Biochemist: A glutamate on one target helix is held by both antibody chains at once. The target is an N-acetyltransferase domain-containing protein from Pseudomonadota: MSDVRLEPVPGSDPGLTLALSASGLPIEDLGEPGRSFFRAVSSDGGTIGYAGIETCGDAVLLRSMVILPEHRGKSFGRSLIKETLKAVKESSAVFLATTTAAPFFESLGFVAVERADAPSAVLATRQLSGICPASATIMKLSNPPT

The starting antibody Fv is: VH: DVQLQESGPSLVKPSQTLSLTCSVTGDSDRIGLLSWIRKFPGNRLEYMGYVWFDGTSNYNPSLKSRISITRDTSKNQYYLDLNSVTTEDTATYYCANGGFYYWGQGTLVTVSA VL: DIVLTQSPATLSVTPGNSVSLSCRASQSIGKLLHWYQQKSHESPRLLIKYASKLESGIPSRFRGRGRGTRFRLSINSVETEDFGMYFCQQLNEFPYTFGGGTKLEIK

Co-folded model of the target and the binder:
Amino acid sequence: MSDVRLEPVPGSDPGLTLALSASGLPIEDLGEPGRSFFRAVSSDGGTIGYAGIETCGDAVLLRSMVILPEHRGKSFGRSLIKETLKAVKESSAVFLATTTAAPFFESLGFVAVERADAPSAVLATRQLSGICPASATIMKLSNPPT
Amino acid sequence: DVQLQESGPSLVKPSQTLSLTCSVTGDSDRIGLLSWIRKFPGNRLEYMGYVWFDGTSNYNPSLKSRISITRDTSKNQYYLDLNSVTTEDTATYYCANGGFYYWGQGTLVTVSA
Amino acid sequence: DIVLTQSPATLSVTPGNSVSLSCRASQSIGKLLHWYQQKSHESPRLLIKYASKLESGIPSRFRGRGRGTRFRLSINSVETEDFGMYFCQQLNEFPYTFGGGTKLEIK
């Protein structure tokens, strides 16, 4: 199993900003409140990627998830999701938006939902109200084990 | 891509434990959540439960006192154990991935004295 | 558990004609419903995701529609390869239950 642990980082962390920008991911709102960001570290001590959580009322939005290019294809993506979910309050509904990775998240137990079926607090986030393309698929974690 | 295949005994006696293996070949990273489903004679499908890639599981309440779904990531194998079987457990058993894109071919298990 | 009721149980059709199959949910499931085809001695094959999204590699003669509690699968101009069982499945809440199936057979 690919061991990953998360270290909190501020939204201003240069590594976070560089990794998101290099992957074409939004960086415009990283300093805004209600967000927590993490550096993902392998058992070897190397940085493998980053993840974020944005609080949306009783729900959370998983965001800013990136695996650095040199670490892709090594199953770190699943480990990143698992570790990020541990940082989420257990009773919170979990959402994300993706343009290209819907099948990956479906394999993990996420389901696509229409915007009309998403909580208003999730839809009001900067990610879903302006930053993410309209073509992004909104997904909800359906009945996760804890 | 990825292939799933069920294996195990085709005949099990009442009161015994039915034990099946789902073997994964190919791109095992496409298996995030592994489900077991069975089809009874008469073509009724029952969702039995799943194991998530971290080893945690969830079971259909109709089965939860008898069922265990586990995994061994080093072998890319997933297991179904169903205790105290009766003839009502005769079915074709399938494993499937978490998007239900990939299914095994199924294995018929007959429970009879 | 959410109960899915499929009708009719059996549908006989001459190749070239069109058919429509029904799946009704016991409570609203939004669009969280998948359709499967299963031919004799094969595993289920995913046809339609989320009520209406055609899965890659599935012929365009298959169409899904519906939301809430009422869903339909249509097959325009049935071909001989289409005969078999059709199942709906809900993904709204665990356990992810299936409908009782519709057998599509040659008339």
């Amino acid at each position: 199993m690919s061991d990953v642990r998360l270290e909190p980082v501020p939204g201003s962390d240069p590594g976070l900003t560089l990794a998101l920008s290099a992957s074409g991911l939004p960086i415009e709102d990283l300093g805004e409140p209600g967000r927590s960001f993490f550096r993902a570290v392998s058992s070897d001590g190397g940085t493998i990627g980053y993840a974020g959580i944005e609080t949306c009322g009783d729900a959370v939005l998983l965001r800013s998830m990136v695996i650095l290019p040199e670490h892709r294809g090594k199953s770190f993506g699943r480990s990143l999701i698992k570790e990020t979910l541990k940082a989420v309050k257990e009773s919170s509904a979990v959402f994300l938006a993706t343009t290209t990775a819907a099948p990956f998240f479906e394999s993990l137990g996420f389901v696509a939902v229409e915007r009309a079926d998403a909580p208003s607090a999730v839809l009001a986030t900067r990610q879903l109200s302006g930053i993410c393309p309209a073509s992004a698929t909104i997904m909800k974690l359906s009945n996760p084990p804890t | 891509d990825v292939q799933l295949q069920e294996s195990g005994p085709s005949l099990v006696k009442p009161s015994q434990t039915l034990s099946l293996t789902c073997s994964v070949t190919g791109d095992s990273d496409r298996i995030g959540l592994l489900s077991w489903i069975r089809k009874f004679p008469g073509n009724r499908l029952e969702y039995m439960g799943y194991v998530w890639f971290d080893g945690t599981s969830n079971y259909n309440p109709s089965l939860k006192s008898r069922i265990s779904i586990t995994r061994d990531t080093s072998k890319n194998q997933y297991y179904l154990d169903l205790n105290s079987v009766t003839t009502e457990d005769t079915a074709t058993y399938y494993c499937a991935n978490g998007g239900f894109y990939y299914w095994g071919q199924g294995t018929l298990v007959t429970v009879s004295a | 558990d959410i109960v899915l009721t499929q009708s009719p149980a059996t549908l006989s059709v001459t190749p070239g004609n069109s058919v429509s199959l029904s799946c009704r949910a016991s409570q609203s499931i939004g669009k969280l419903l998948h359709w499967y085809q299963q031919k004799s001695h094969e595993s289920p094959r995913l046809l339609i995701k989320y009520a209406s999204k055609l899965e890659s590699g599935i012929p365009s003669r298959f169409r899904g529609r519906g939301r809430g509690t009422r869903f339909r699968l249509s097959i325009n101009s049935v071909e001989t390869e289409d005969f078999g069982m059709y199942f709906c499945q809900q993904l709204n809440e665990f356990p992810y239950t299936f409908g009782g199936g519709t057998k599509l057979e040659i008339k």

Structural biologist: That is target Glu106. Every structure and binding effect here is computed, and nothing is measured. Numbering runs sequentially along each chain, and numbered residues belong to the target unless labelled heavy-chain or light-chain.

Biochemist: The first design changes heavy-chain asparagine 97 to glycine and glycine 99 to serine, in CDR-H3. The asparagine has no stable contact, and the original glycine grazes Glu106 and Ser107. What happens?

Structural biologist: Predicted affinity is lower. The serine rests against Glu106, but heavy-chain Leu33 and Tyr101 lose hydrogen bonds to Ser107 and Glu106, suggesting a disturbed fit against this helix.

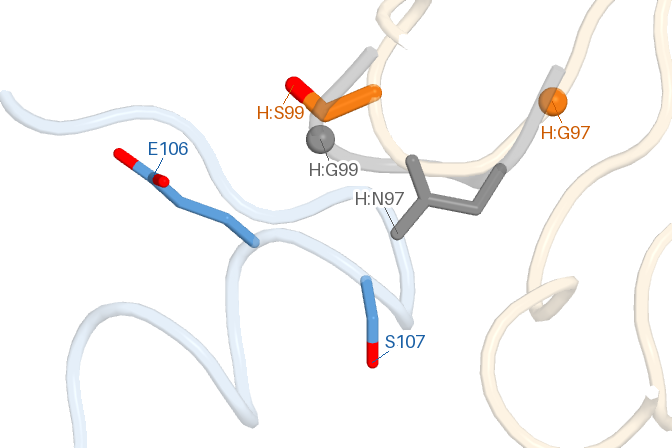
Heavy-chain asparagine 97 to glycine and glycine 99 to serine near Glu106 and Ser107, with old side chains gray, new ones orange and target residues blue. Only one of the repeated predictions is pictured each time, with dashes for its possible hydrogen bonds; the text follows the consensus of the predictions, so the two can differ.

Biochemist: What about heavy-chain glycine 98 to tyrosine and glycine 99 to asparagine? Both glycines brush Glu106 and Ser107.

Structural biologist: The design ranks far lower. No reliable pose emerges, perhaps because the loop lacks room for both larger side chains.

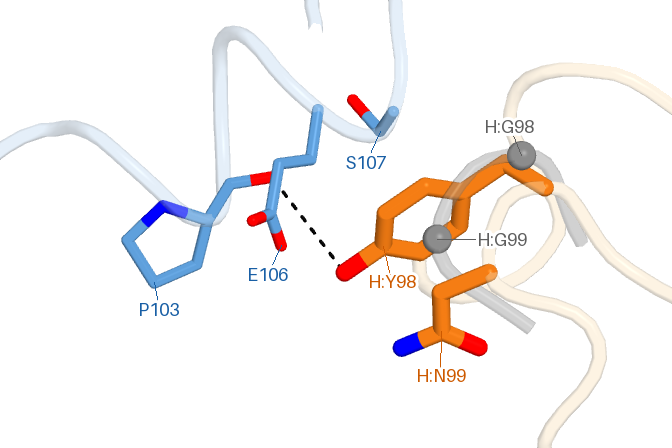
Heavy-chain glycine 98 to tyrosine and glycine 99 to asparagine, near Glu106 and Ser107.

Biochemist: And heavy-chain arginine 30 to glutamate with light-chain glycine 30 to lysine? The arginine skims Ser107, while the glycine has no lasting contact.

Structural biologist: Predicted affinity is higher, making this the best design so far. The glutamate still only skims Ser107, but the lysine reaches Asp117 from CDR-L1. Its charge may suit that acidic patch despite nearby Lys140, though neither substitution is isolated.

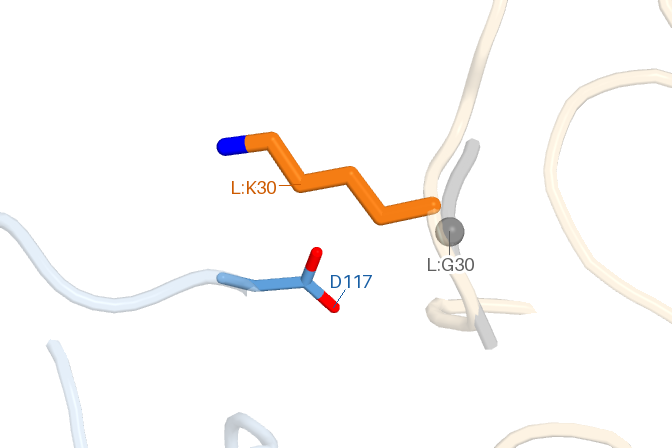
Light-chain glycine 30 to lysine, near Asp117.

Biochemist: Next come heavy-chain glycine 98 to leucine, light-chain tyrosine 50 to lysine and light-chain tyrosine 96 to histidine. What do they replace?

Structural biologist: Light-chain Tyr50 lies against Val111 and hydrogen-bonds to Glu106 and the Ala112 backbone; the others make only glancing contacts. This design ranks far lower. The pose shifts, and although the leucine meets Ser107 and the histidine bonds to Ser142, the lysine scarcely reaches Ala112. Charge probably cannot replace that ring and hydroxyl.

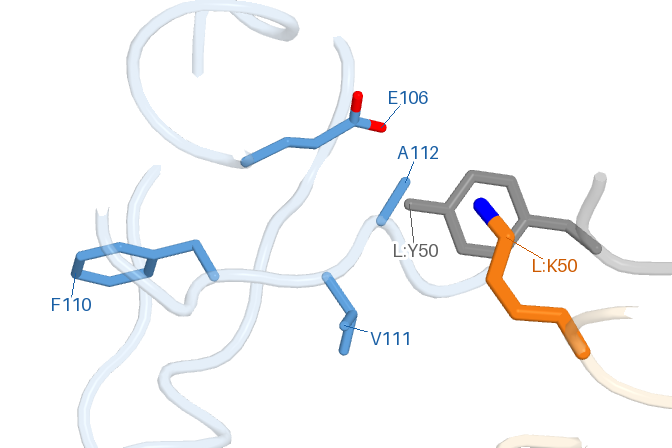
Light-chain tyrosine 50 to lysine, near Glu106, Val111 and Ala112.

Biochemist: How about heavy-chain threonine 56 to aspartate and glycine 98 to alanine? The threonine grazes Pro145, the glycine Glu106 and Ser107.

Structural biologist: The pair is predicted to be beneficial and carries forward. The aspartate forms a salt bridge with Lys82, and the alanine nestles against Ser107. Charge pairing and a snugger fit may both contribute.

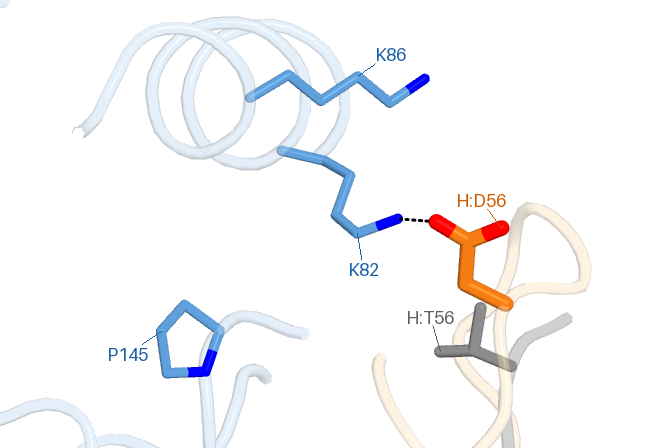
Heavy-chain threonine 56 to aspartate, near Lys82, Lys86 and Pro145.

Biochemist: Then heavy-chain glycine 32 to tyrosine and aspartate 56 to tyrosine? The glycine brushes Ser107 and Leu108, and the aspartate makes that salt bridge.

Structural biologist: Predicted affinity is much lower. The first ring reaches Arg78, Lys82 and Leu108, and the second Pro145. That apparently cannot offset losing the bridge to Lys82 and another between heavy-chain Asp29 and Arg78.

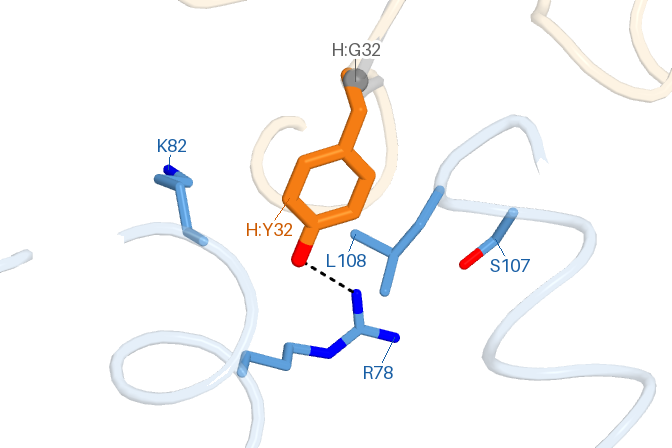
Heavy-chain glycine 32 to tyrosine near Arg78, Lys82 and Leu108, with the old binder overlaid on the new pose.

Biochemist: What of heavy-chain leucine 33 to valine, heavy-chain tyrosine 101 to phenylalanine and light-chain tyrosine 96 to tryptophan?

Structural biologist: The leucine touches Leu108 and bonds backbone to backbone with Ser107, the heavy-chain tyrosine grazes Pro103, and the light-chain tyrosine hydrogen-bonds to Ser142 and Asn143. The trio ranks higher, giving the best design so far. The valine keeps the same contacts, the phenylalanine stays peripheral, and the tryptophan covers Ser142 and Asn143, bonding to the serine. Such similar contacts leave the gain unexplained.

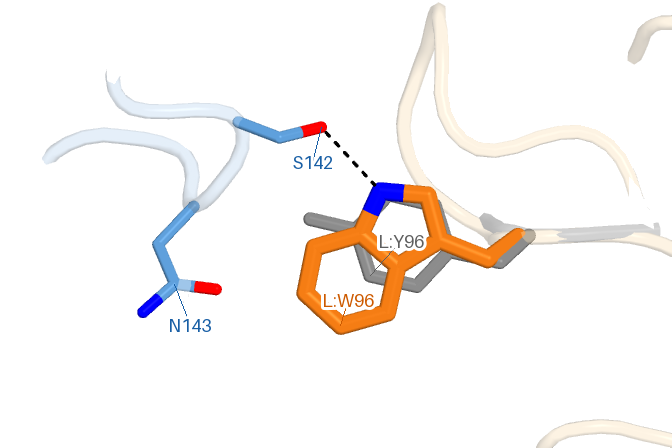
Light-chain tyrosine 96 to tryptophan, near Ser142 and Asn143.

Biochemist: And heavy-chain tyrosine 50 to phenylalanine, phenylalanine 53 to tyrosine and phenylalanine 101 to leucine? The first contacts Asn143 and Pro144, the second Arg78, Ser79 and Lys82, and the third very little.

Structural biologist: They are predicted to be neutral and are not kept. Heavy-chain Phe50 adds contact with Thr146 but loses a hydrogen bond to Pro144, while heavy-chain Tyr53 gains one to Ser79, possibly an even trade. The leucine finds no steady partner.

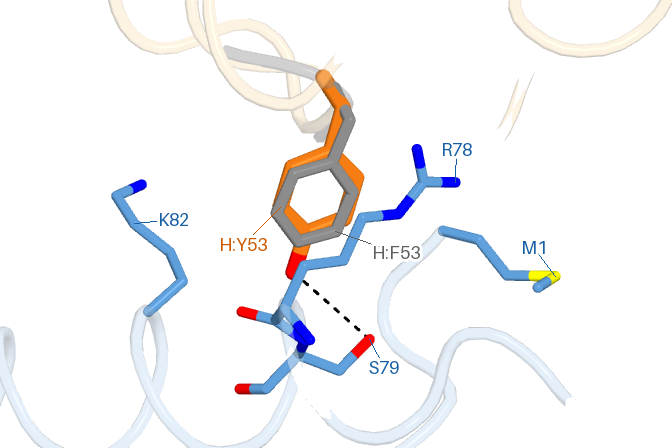
Heavy-chain phenylalanine 53 to tyrosine, near Arg78, Ser79 and Lys82.

Biochemist: What about heavy-chain tryptophan 52 to isoleucine with light-chain lysine 30 to asparagine? The tryptophan sits against Lys82, Leu85 and Leu108, the lysine against Asp117.

Structural biologist: This design is predicted to bind far worse. Its placement is uncertain, but isoleucine may be too small to span that largely hydrophobic patch between helices.

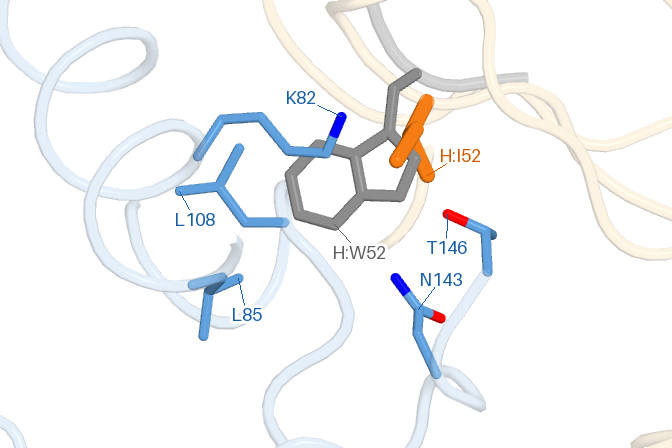
Heavy-chain tryptophan 52 to isoleucine, overlaid on the earlier pose near Lys82, Leu85 and Leu108.

Biochemist: And heavy-chain aspartate 29 to asparagine with asparagine 58 to tryptophan? The aspartate bonds to Ser75 and pairs with Arg78; the asparagine skims the target's C-terminal tail.

Structural biologist: Predicted affinity is about the same, so neither is adopted. The new asparagine hydrogen-bonds to Ser75 and Arg78, perhaps compensating for the salt bridge, and the tryptophan leans on Pro144.

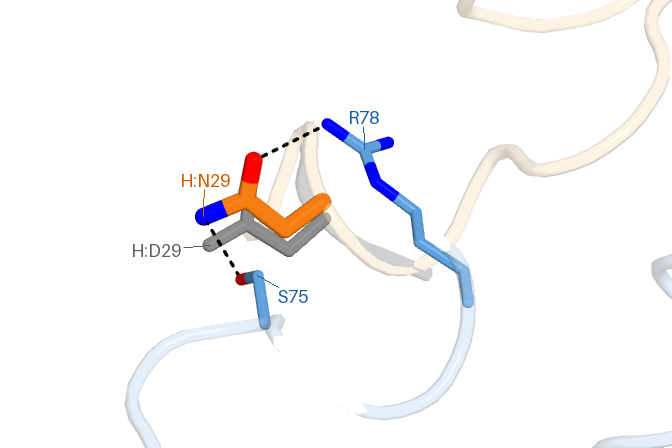
Heavy-chain aspartate 29 to asparagine, near Ser75 and Arg78.

Biochemist: How do heavy-chain isoleucine 31 to valine, tyrosine 50 to phenylalanine and aspartate 56 to asparagine fare? The isoleucine's backbone bonds to Arg78, the tyrosine to Pro144's backbone, and the aspartate pairs with Lys82.

Structural biologist: The design ranks lower. The valine only grazes Ser107, the other two meet Pro145, and heavy-chain Asp54 loses its salt bridge to Lys86. Weaker charge pairing with both target lysines is a plausible cause.

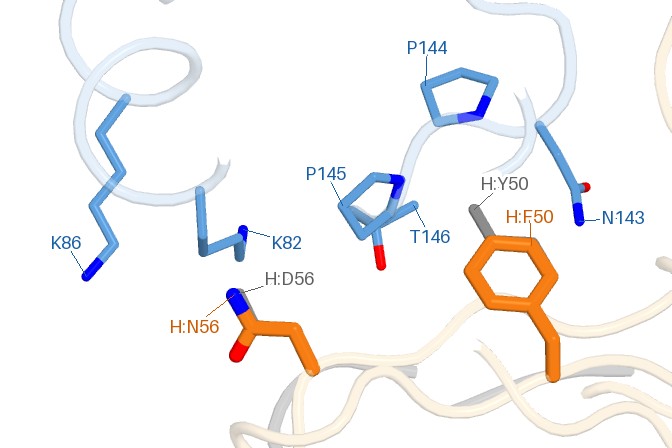
Heavy-chain tyrosine 50 to phenylalanine and aspartate 56 to asparagine, near Lys82, Asn143 and Pro145.

Biochemist: What about heavy-chain serine 28 to glycine, heavy-chain aspartate 56 to leucine and light-chain tyrosine 50 to isoleucine? The serine brushes Arg78, the aspartate holds Lys82, and the tyrosine spans Glu106, Val111 and Ala112.

Structural biologist: Together they are predicted to be strongly deleterious. The glycine still brushes Arg78, the leucine turns to Pro145, and the isoleucine retains only Ala112. Both chains give up polar interactions, which probably matters.

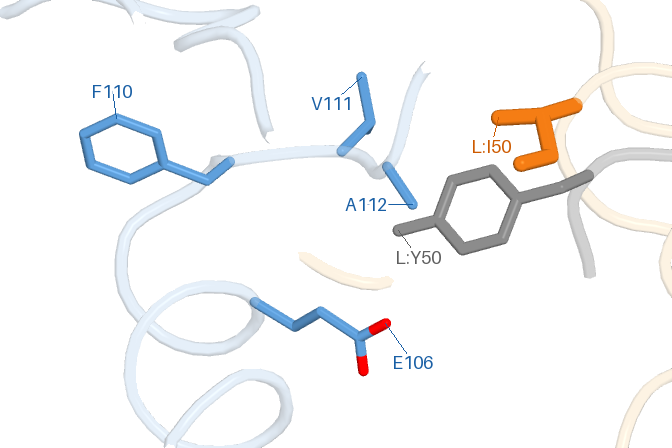
Light-chain tyrosine 50 to isoleucine, near Glu106, Val111 and Ala112.

Biochemist: And heavy-chain glycine 32 to serine, asparagine 58 to glutamine and alanine 98 to valine? Only the alanine has a firm contact, with Ser107.

Structural biologist: This ranks about level with the best design so far, which stands. The serine bonds to Arg78, while the glutamine and valine make faint contacts. Heavy-chain Val33 loses its backbone bond to Ser107, perhaps cancelling the gain.

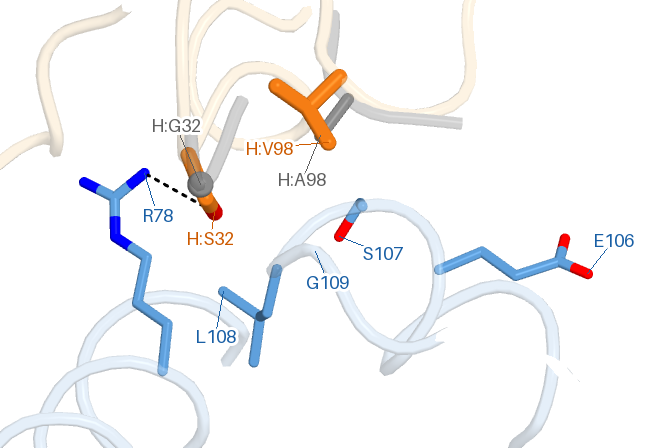
Heavy-chain alanine 98 to valine and glycine 32 to serine, near Arg78 and Ser107.

Biochemist: What if heavy-chain aspartate 29 to asparagine accompanies phenylalanine 101 to histidine? The aspartate holds Ser75 and Arg78, and the phenylalanine grazes Pro103 and Glu106.

Structural biologist: The pair is predicted to be neutral and is left behind. The asparagine keeps only Ser75 contact, and the histidine has no stable partner, suggesting that this salt bridge and the phenyl ring are dispensable.

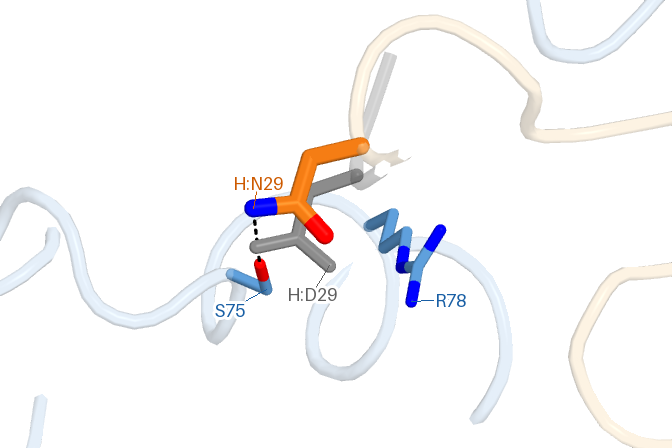
Heavy-chain aspartate 29 to asparagine, beside Ser75 and Arg78.

Biochemist: How about heavy-chain isoleucine 31 to tryptophan, heavy-chain tyrosine 50 to threonine and light-chain lysine 31 to asparagine? The originals engage Arg78, the tail and Glu114, respectively.

Structural biologist: Predicted affinity is far lower. The pose moves, with the tryptophan against Lys82, Leu85 and Leu108, the threonine detached, and the asparagine touching Glu114 without a salt bridge. The new ring may compete with heavy-chain Trp52 for its patch.

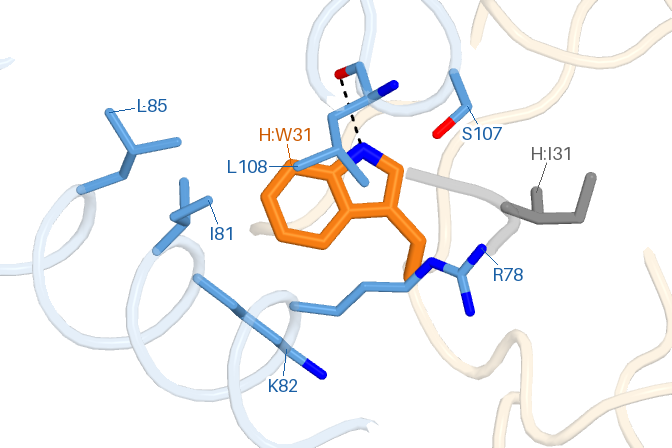
Heavy-chain isoleucine 31 to tryptophan near Lys82, Leu85 and Leu108, with the old binder overlaid on the new pose.

Biochemist: And heavy-chain tryptophan 52 to alanine with phenylalanine 101 to valine? The tryptophan covers that patch, while the phenylalanine skims Pro103 and Glu106.

Structural biologist: The design is predicted to bind much worse, and it has no dependable pose. Losing the tryptophan is the likelier cause, since heavy-chain position 101 tolerates other replacements.

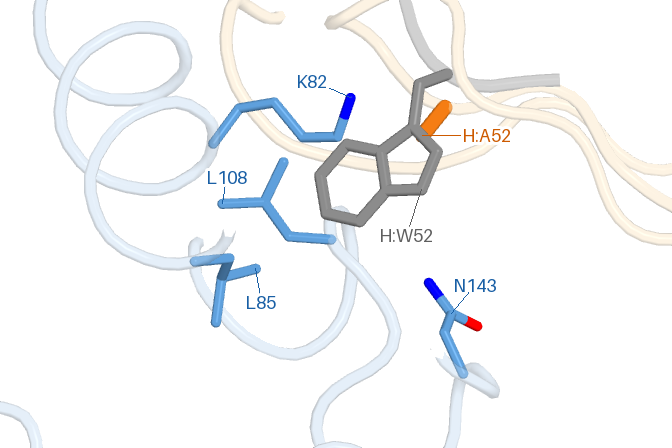
Heavy-chain tryptophan 52 to alanine, overlaid on the earlier pose near Lys82, Leu85 and Leu108.

Biochemist: What of heavy-chain tyrosine 50 to leucine, aspartate 54 to isoleucine and glycine 99 to proline? The tyrosine holds the tail, the aspartate bridges Lys82 and Lys86, and the glycine bonds backbone to backbone with Glu106.

Structural biologist: It ranks far lower. The leucine loses the tail, the isoleucine touches Lys82 without pairing charges, and the proline meets Glu106 but has no backbone hydrogen to donate. Each loss could contribute.

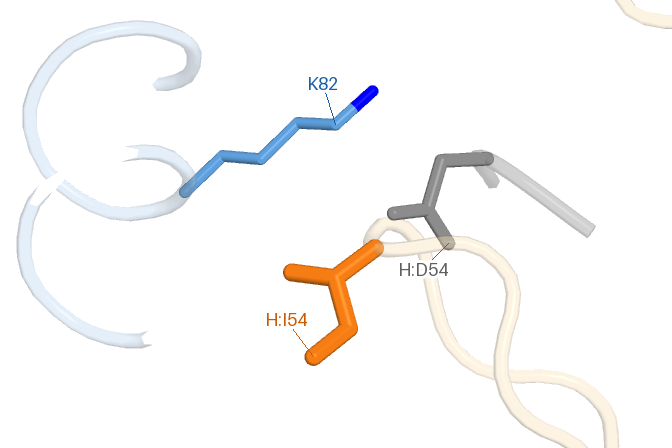
Heavy-chain aspartate 54 to isoleucine near Lys82, with the old binder overlaid on the new pose.

Biochemist: Which design is best overall?

Structural biologist: It carries heavy-chain Glu30, Val33, Asp56, Ala98 and Phe101 with light-chain Lys30 and Trp96. Its interface is confidently modelled, and it is predicted to bind far better than the start: VH: DVQLQESGPSLVKPSQTLSLTCSVTGDSDEIGVLSWIRKFPGNRLEYMGYVWFDGDSNYNPSLKSRISITRDTSKNQYYLDLNSVTTEDTATYYCANAGFFYWGQGTLVTVSA VL: DIVLTQSPATLSVTPGNSVSLSCRASQSIKKLLHWYQQKSHESPRLLIKYASKLESGIPSRFRGRGRGTRFRLSINSVETEDFGMYFCQQLNEFPWTFGGGTKLEIK

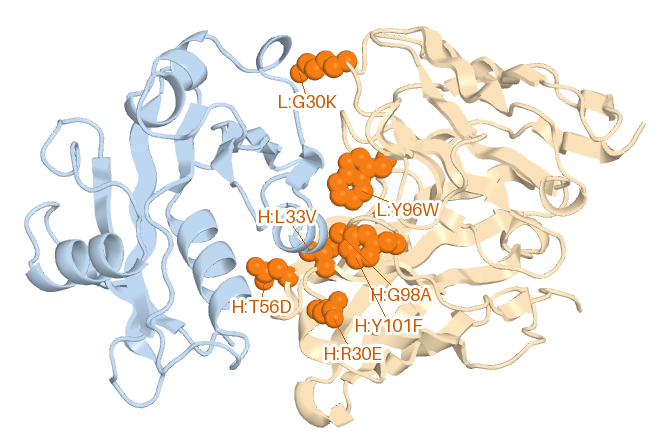
The final complex, with the target pale blue, the binder pale orange and side chains differing from the start as orange spheres.

Biochemist: So what does this target want?

Structural biologist: Substitutions come in groups, so individual roles are inferred. The predictions favor aromatic anchors: heavy-chain Trp52 against Lys82, Leu85 and Leu108, light-chain Tyr50 across Glu106, Val111 and Ala112, and rings at heavy-chain 50 and light-chain 96 along the tail. They also favor complementary charges, with heavy-chain Asp54 and Asp56 facing the helix bearing Lys82 and Lys86, and light-chain Lys30, Lys31, Lys49 and Arg67 facing the acidic Glu106, Glu114 and Asp117.

Close to Ser107, they prefer small residues, such as alanine at heavy-chain 98 and glycine at heavy-chain 99. Heavy-chain positions 29, 58 and 101 are more forgiving. The predictions disfavor bulky rings at heavy-chain 31, 32 and 98, removing the acids facing Lys82, and trading the aromatic anchors for smaller side chains.